Biochemist: Which surface of the target does the binder cover?

Structural biologist: A helical face, the edge of a sheet and the loops beside them, on the PTS glucose/sucrose transporter subunit IIB from Proteus mirabilis. The structures and outcomes we discuss are all computed rather than measured, so real binding may differ.

Biochemist: The target sequence is MANKIEHLDTLASEIEKQAGGFSNIATLTHCMTRIRLILKDSSLFNTEALKQVDGVKGVVFNGEQHQVIVGMGTAAKVYSIMNKRMQKHR

The starting design, an 85-residue minibinder, is NRLKLTDAQEFKAMDGAYPVLQRRLKRKGLSDEVDAREKFYLGKDGRMYLSVDIYDDTTPKKPFLFKVIFEIDENYNLKVVGARD

What happens in the mutant with p.Ala36Val, in the binder's first strand, and p.Asp57His, in a loop?

Structural biologist: It is a far better predicted binder and becomes the baseline. Ala36 only hydrogen-bonds through its backbone to target His30. Val36 adds a backbone-to-backbone bond there and packs against target His30, Cys31 and Met32. His57 still touches target Arg36 but gives up the salt bridge. Valine suits strands and plausibly fills space that alanine leaves, though the two substitutions aren't separated.

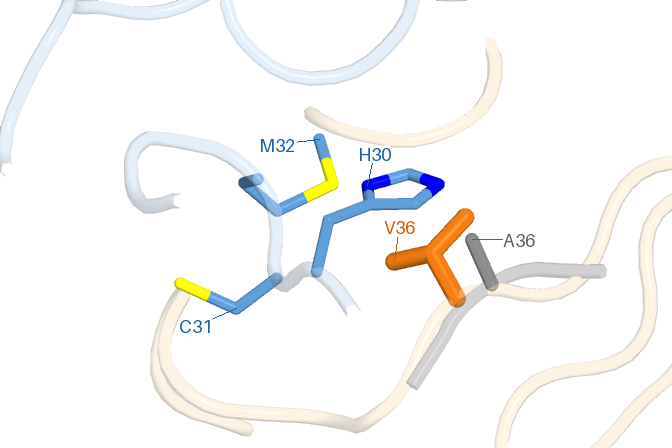
The p.Ala36Val substitution beside target His30, Cys31 and Met32, with the old side chain gray, the new one orange and target residues blue. Each close-up shows one of several predicted models, with close polar atoms joined by dashes; only those that persist from model to model count as bonds in the text.

Biochemist: And p.Ala8Ile in the first helix, with p.Asp32Thr and p.His57Ser in loops?

Structural biologist: They are expected to hurt badly. Ile8 reaches target Met1 and Ile5, but Thr32 loses the backbone hydrogen bond that Asp32 makes to target Met32, and Ser57 only grazes target Arg36. The weakened loop contacts may outweigh the new packing.

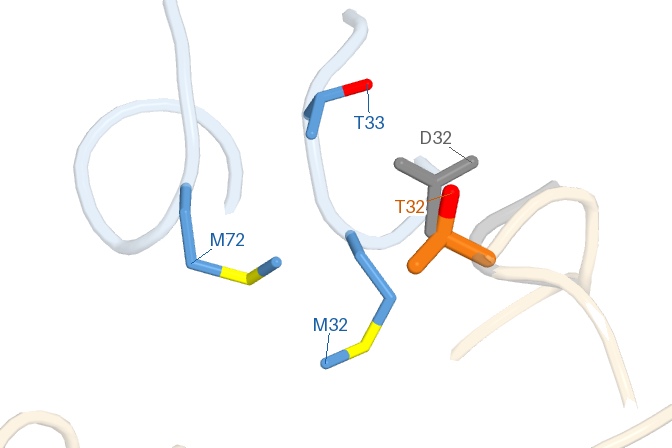
The p.Asp32Thr substitution near target Met32, Thr33 and Met72.

Biochemist: What about p.Phe11Tyr and p.Asp15Asn in that helix, plus p.Glu33Gln in a loop?

Structural biologist: That mutant is a much poorer predicted binder, with no reliable placement on the target. In the baseline, Phe11 nestles among target Ile5, Leu8, Lys77 and Ile81, Asp15 pairs with target Lys77, and Glu33 makes little contact. A hydroxyl in a greasy patch and a lost charge pair could both be costly.

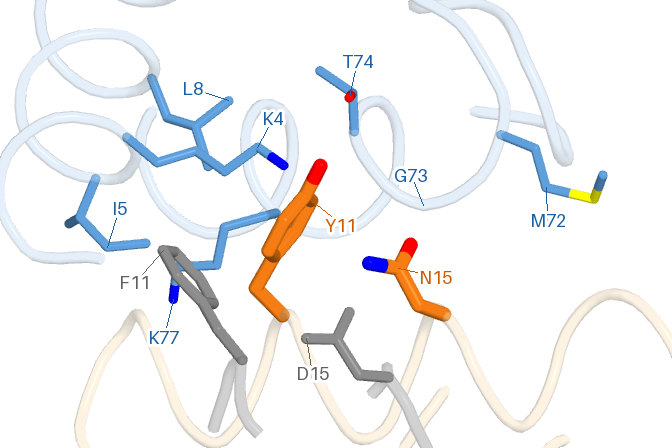
The p.Phe11Tyr and p.Asp15Asn substitutions near target Ile5, Leu8 and Lys77.

Biochemist: How do the helix substitutions p.Ala8Ser and p.Leu25Arg fare with p.Glu38Ala in the first strand?

Structural biologist: Predicted binding is far poorer. Ala38 cannot keep the hydrogen bond from Glu38 to target His30. Arg25 still lies against target Met32, but brings a charge where leucine offers a hydrophobic partner. Ser8, like alanine, hardly meets the target, so I suspect the other two.

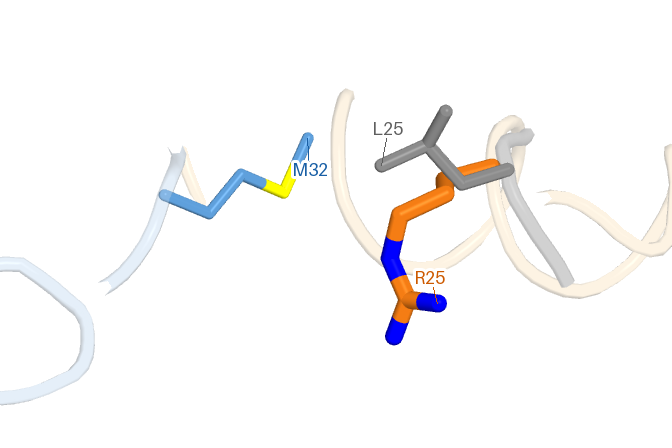
The p.Leu25Arg substitution beside target Met32.

Biochemist: Suppose we take p.Gln22Ala in the helix, with p.Glu33Ser and p.His57Asp in the loops?

Structural biologist: These are expected to help, and the mutant becomes the baseline, keeping Val36. The restored Asp57 forms a salt bridge with target Arg36 and a hydrogen bond to target Gln65. Ala22 still packs on target Met72, and Ser33 stays peripheral. Nearby, binder Leu21 gains contact with target Met32 as Val36 loses it, and binder Asp32 settles against target Cys31. The return of aspartate also hints that valine drove the earlier gain.

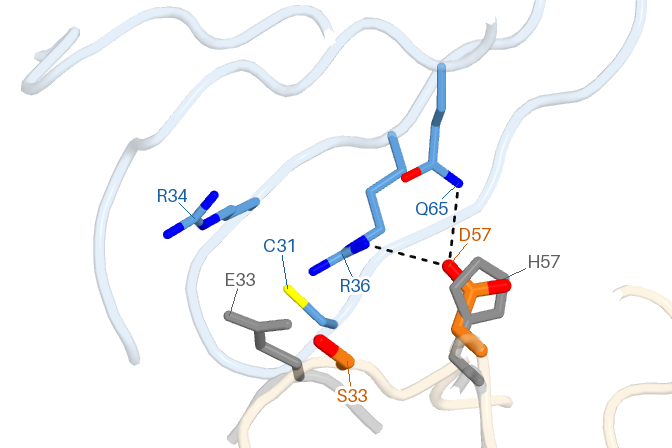
The p.His57Asp and p.Glu33Ser substitutions with target Cys31, Arg34, Arg36 and Gln65.

Biochemist: What of p.Leu5Ser in the N-terminal loop, with p.Glu10Asp and p.Phe11Asn in the helix?

Structural biologist: A far poorer predicted binder results, and its pose is uncertain. Leu5 has no steady contact to lose. Glu10, however, reaches target Ser80 and Lys84, which the shorter aspartate may not manage, and small, polar asparagine seems ill suited to the hydrophobic patch under Phe11.

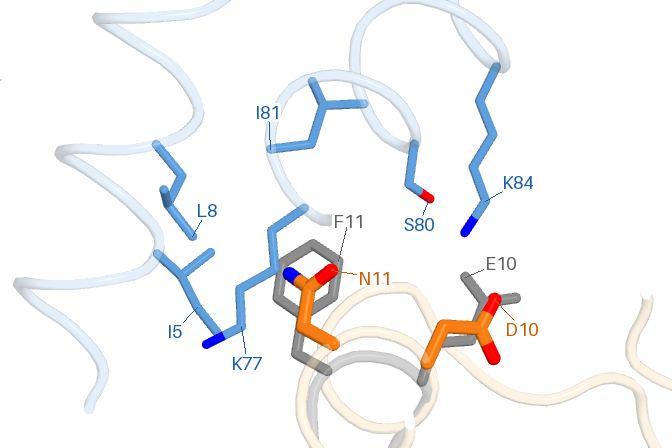
The p.Phe11Asn and p.Glu10Asp substitutions, laid onto the baseline pose, near target Leu8, Ser80, Ile81 and Lys84.

Biochemist: How about p.Ala22Asp in the helix and p.Val36Asn in the strand?

Structural biologist: The pair is expected to hurt greatly. Asn36 touches target Met32 but lacks valine's backbone bonds to target His30, while Asp22 sets a charge against target Met72. The binder shifts, and its Glu10 loses target Ser80 and Lys84, so the disturbance reaches across the interface.

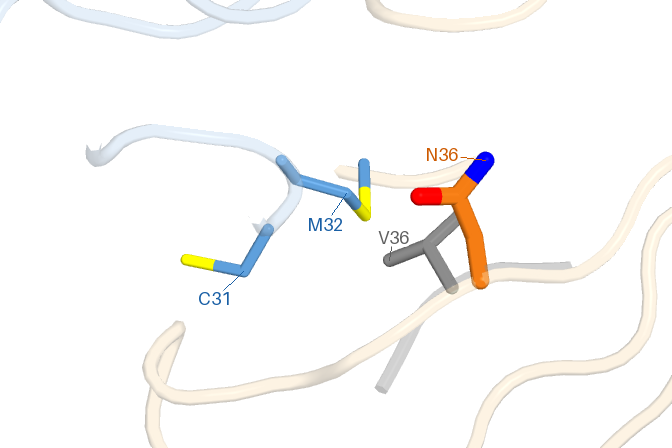
The p.Val36Asn substitution near target Cys31 and Met32, with the old binder laid onto the new pose.

Biochemist: And p.Val36Tyr, together with p.Glu10Asn in the helix?

Structural biologist: This is also a much poorer predicted binder. Tyr36 packs on target His30 and Met32 without the backbone bonds, and Asn10 keeps neither of glutamate's partners. The pose moves, drawing binder Phe11 off target Leu8 and Ile81. The ring may be too bulky to let the strand sit close.

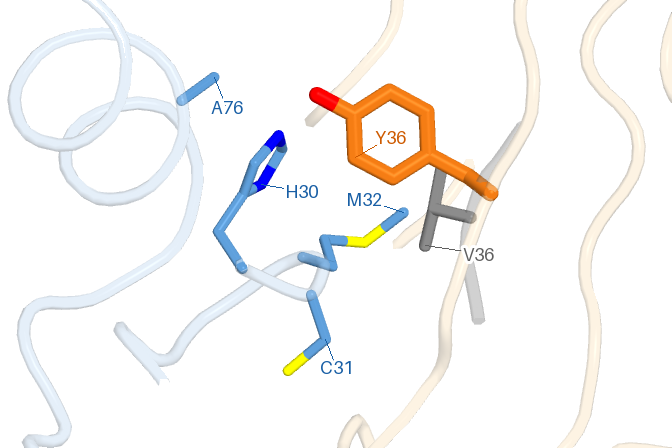
The p.Val36Tyr substitution near target His30, Cys31 and Met32, with the old binder laid onto the new pose.

Biochemist: What do p.Met14Val in the helix and p.Asp35Ile in the strand do?

Structural biologist: They leave predicted binding about level, and the baseline stays. Val14 covers target Ala76 and Lys77 as methionine does, and Ile35 rests on target Thr29 as aspartate does. Both positions seem to accept quite different side chains.

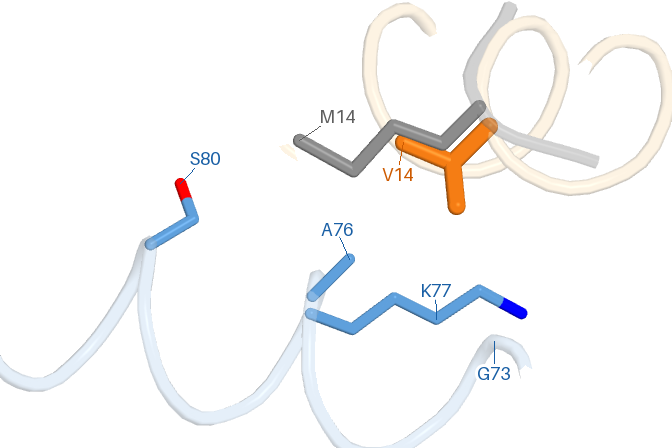
The p.Met14Val substitution near target Ala76, Lys77 and Ser80.

Biochemist: Consider p.Leu3Ile near the N terminus, with p.Val34Leu and p.Val36Glu in the strand.

Structural biologist: That combination is expected to hurt severely. Residue 3 stays off the interface. Glu36 keeps the backbone bonds to target His30, but Leu34 loses valine's packing on target Cys31, and binder Asp32 lets go of target Cys31 and the backbone of target Met32 and Thr33. Holding the strand is apparently not enough when the adjoining loop loosens.

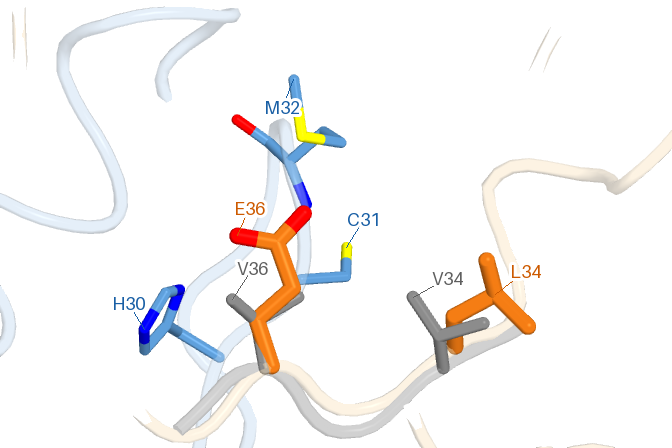
The p.Val36Glu and p.Val34Leu substitutions beside target His30, Cys31 and Met32.

Biochemist: What is expected from p.Ala8Glu and p.Phe11Asp in the helix, plus p.Glu38Arg in the strand?

Structural biologist: A far poorer predicted binder, which the model cannot place with confidence. Aspartate would put a charge in the hydrophobic site of Phe11, with Glu8 adding another nearby, and arginine replaces the glutamate that bonds to target His30. Without a pose, the blame can't be divided.

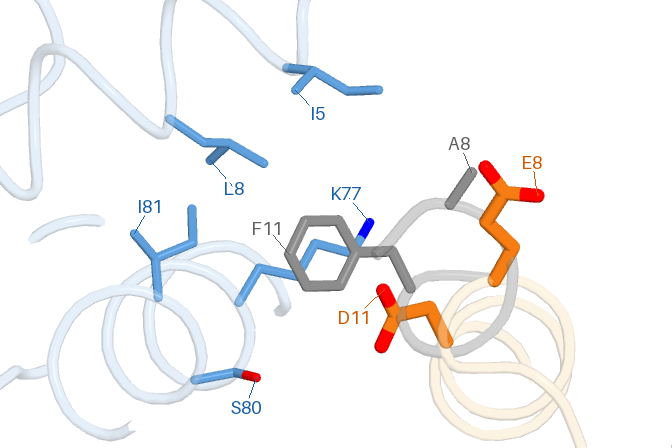
The p.Phe11Asp and p.Ala8Glu substitutions near target Ile5, Leu8, Lys77 and Ile81.

Biochemist: And p.Val36Ile, with p.Arg47Lys in the second strand?

Structural biologist: Predicted binding is essentially unchanged, so the baseline stands. Ile36 preserves valine's backbone bonds and packing and also reaches target Met32, though binder Ala22 slips off target Met72. Residue 47 has no steady target contact either way. Isoleucine is beta-branched and nonpolar like valine, which probably explains the tolerance.

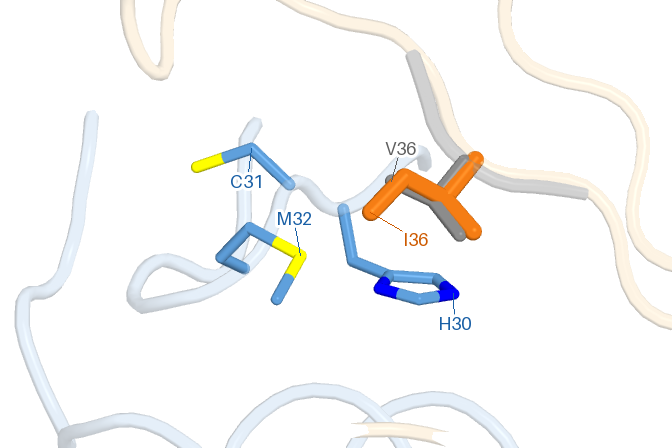
The p.Val36Ile substitution beside target His30, Cys31 and Met32.

Biochemist: Where do p.Ala8Val in the helix and p.Asp32Lys in the loop take us?

Structural biologist: To a much poorer predicted binder. Val8 only brushes the target. Asp32 packs on target Cys31 and Met32 and hydrogen-bonds to target Met32, Thr33 and Arg36, whereas Lys32 keeps just the backbone bond to target Arg36. A short carboxylate can accept hydrogen bonds from a loop's backbone amides, which lysine's side chain cannot.

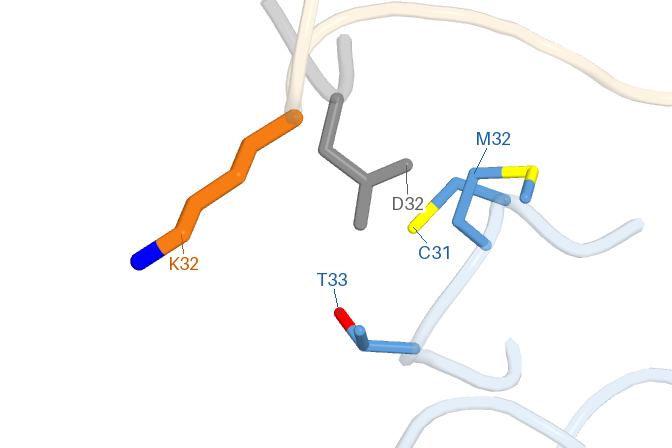
The p.Asp32Lys substitution near target Cys31, Met32 and Thr33.

Biochemist: What if p.Val36Asn comes with p.Lys62Tyr, in a loop?

Structural biologist: It is expected to hurt a great deal. Here Asn36 keeps the backbone-to-backbone bond with target His30 and its packing, but the other bond to that histidine goes, and binder Asp32 loses part of its hold. Residue 62 is marginal before and after. Asparagine is common to both mutants that lose ground this way at 36, making it the likelier cause.

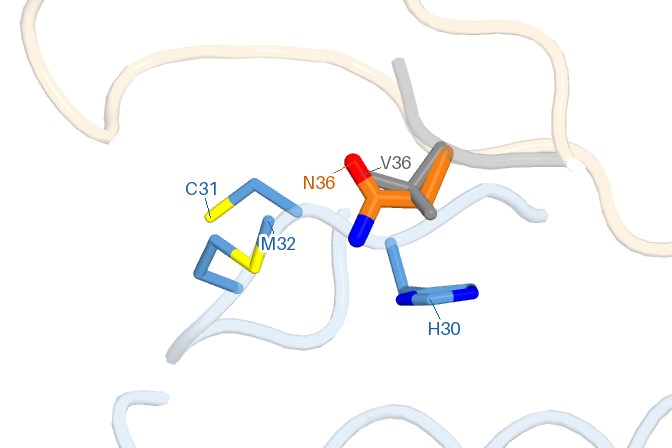
The p.Val36Asn substitution beside target His30, Cys31 and Met32.

Biochemist: How does the helix take p.Phe11Ala, p.Asp15His and p.Tyr18Phe?

Structural biologist: The mutant is a far poorer predicted binder. Ala11 touches only target Lys77, leaving target Ile5, Leu8 and Ile81 without the ring, and His15 drops the salt bridge to target Lys77. Phe18 retains tyrosine's packing on target Met32, Met72 and Ala76, so it looks the least harmful.

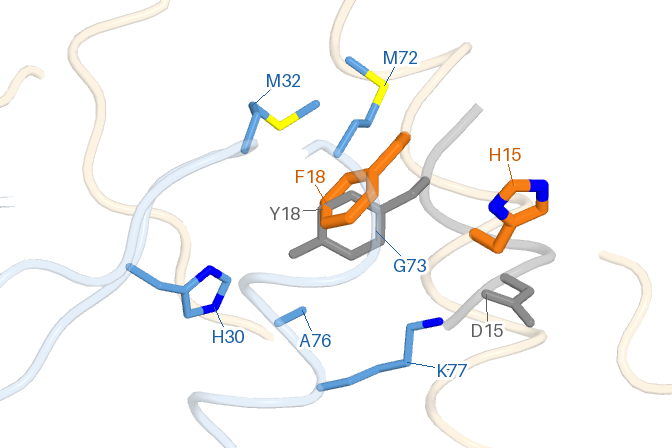
The p.Tyr18Phe and p.Asp15His substitutions near target Met32, Met72, Ala76 and Lys77.

Biochemist: And p.Leu5Phe in the N-terminal loop, with p.Met14Gln in the helix?

Structural biologist: They are expected to make little difference, and we keep the baseline. Phe5 stays clear of the target, like leucine. Gln14 still packs on target Ala76 and trades contact with target Lys77 for a hydrogen bond to target Ser80. Binder Glu10 loses its own bond to that serine, and binder Glu38 its bond to target His30, so neither seems indispensable.

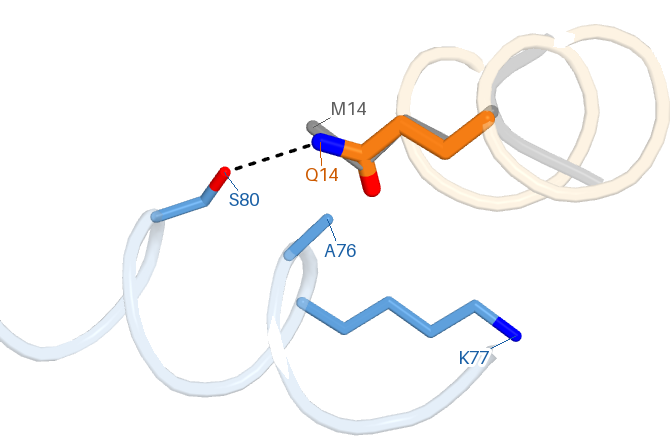
The p.Met14Gln substitution near target Ala76, Lys77 and Ser80.

Biochemist: What about p.Ser33Asp and p.Val34Tyr, where the loop enters the strand?

Structural biologist: That gives a poorer predicted binder. Asp33 gains a backbone hydrogen bond to target Arg36, but Tyr34 only skims target Cys31, where valine packs, and binder Asp32 again loses contacts. As with leucine, a larger residue at 34 may unsettle the loop.

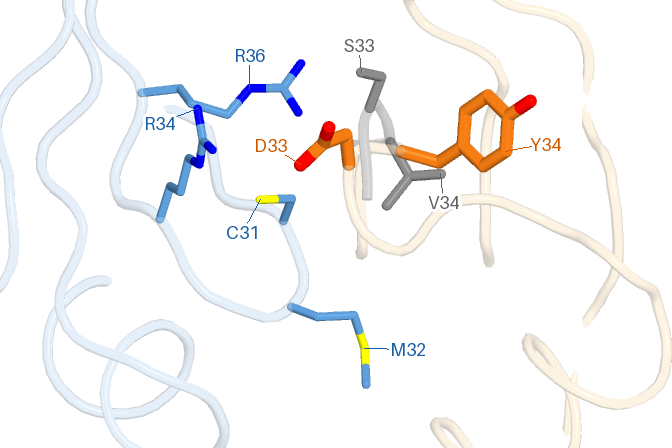
The p.Val34Tyr and p.Ser33Asp substitutions near target Cys31, Met32 and Arg36.

Biochemist: How do p.Asp7Glu and p.Phe11Glu in the helix combine with p.Glu38Arg?

Structural biologist: They are expected to hurt heavily, and no dependable pose emerges. Glu7 keeps the charge with which Asp7 pairs with target Lys84. The likelier problems are a carboxylate replacing the ring at 11 and the reversed charge beside target His30.

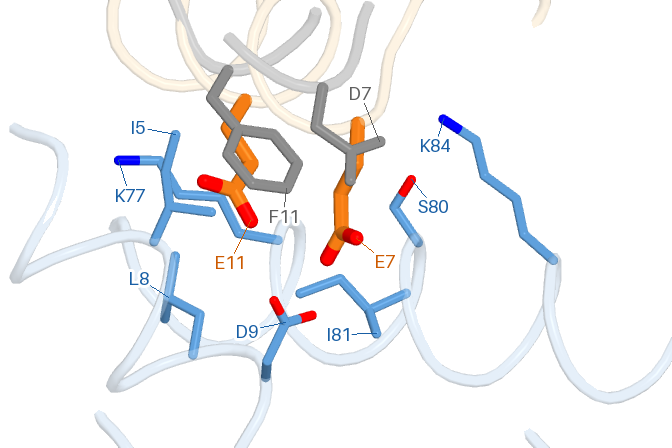
The p.Phe11Glu and p.Asp7Glu substitutions, laid onto the baseline pose, near target Leu8, Lys77, Ile81 and Lys84.

Biochemist: And p.Phe11Tyr and p.Tyr18Asn in the helix, with p.Asp32Trp in the loop?

Structural biologist: Predicted binding is far poorer, with the binder's position unresolved. Tyrosine adds a hydroxyl to the hydrophobic patch, asparagine removes the ring spanning target Met32, Met72 and Ala76, and tryptophan is unlikely to reproduce aspartate's hydrogen bonds. Any of them could be responsible.

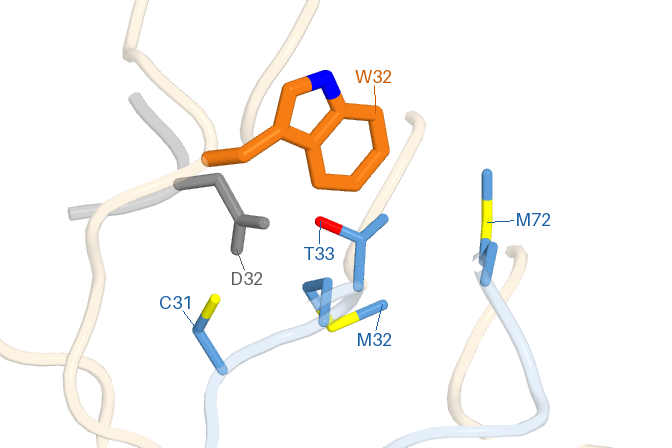
The p.Asp32Trp substitution near target Cys31, Met32, Thr33 and Met72.

Biochemist: So which design is best overall?

Structural biologist: The one carrying p.Gln22Ala, p.Glu33Ser and p.Ala36Val, with Asp57 back as it began. It is a far better predicted binder than the start, and its interface is modelled with confidence.

Its sequence is NRLKLTDAQEFKAMDGAYPVLARRLKRKGLSDSVDVREKFYLGKDGRMYLSVDIYDDTTPKKPFLFKVIFEIDENYNLKVVGARD

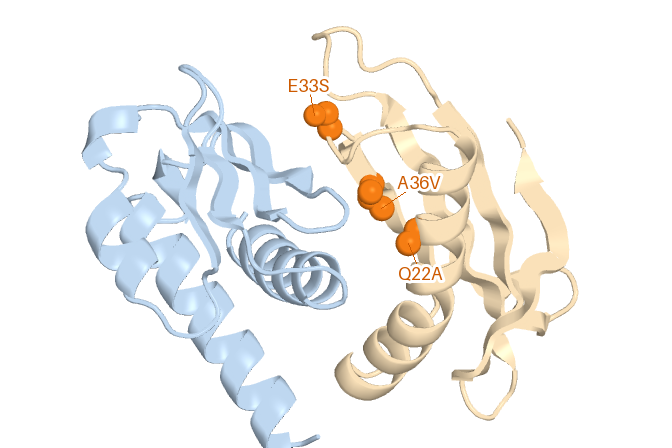
The final complex, with the target pale blue, the binder pale orange and the side chains that differ from the start as orange spheres.

Biochemist: What does this target want from a binder?

Structural biologist: The predictions favor valine or isoleucine at binder position 36, bonding through the backbone to target His30, with a compact Val34 on target Cys31 and Asp32 gripping the target loop at Met32 and Thr33. On the helix they favor Phe11 in the patch around target Leu8 and Ile81, an aromatic ring at 18, and nonpolar Leu21, Ala22 and Leu25 against target Met32 and Met72. Acidic residues supply the charge pairs: Asp7 and Glu10 with target Lys84, Asp15 with target Lys77, and Asp57 with target Arg36. Positions 14 and 35 look permissive.

They disfavor polar or aromatic residues at 36, extra bulk at 34, and replacing Asp32 or Phe11, even with tyrosine for the latter. Every mutant combines substitutions, so each of these preferences remains an inference.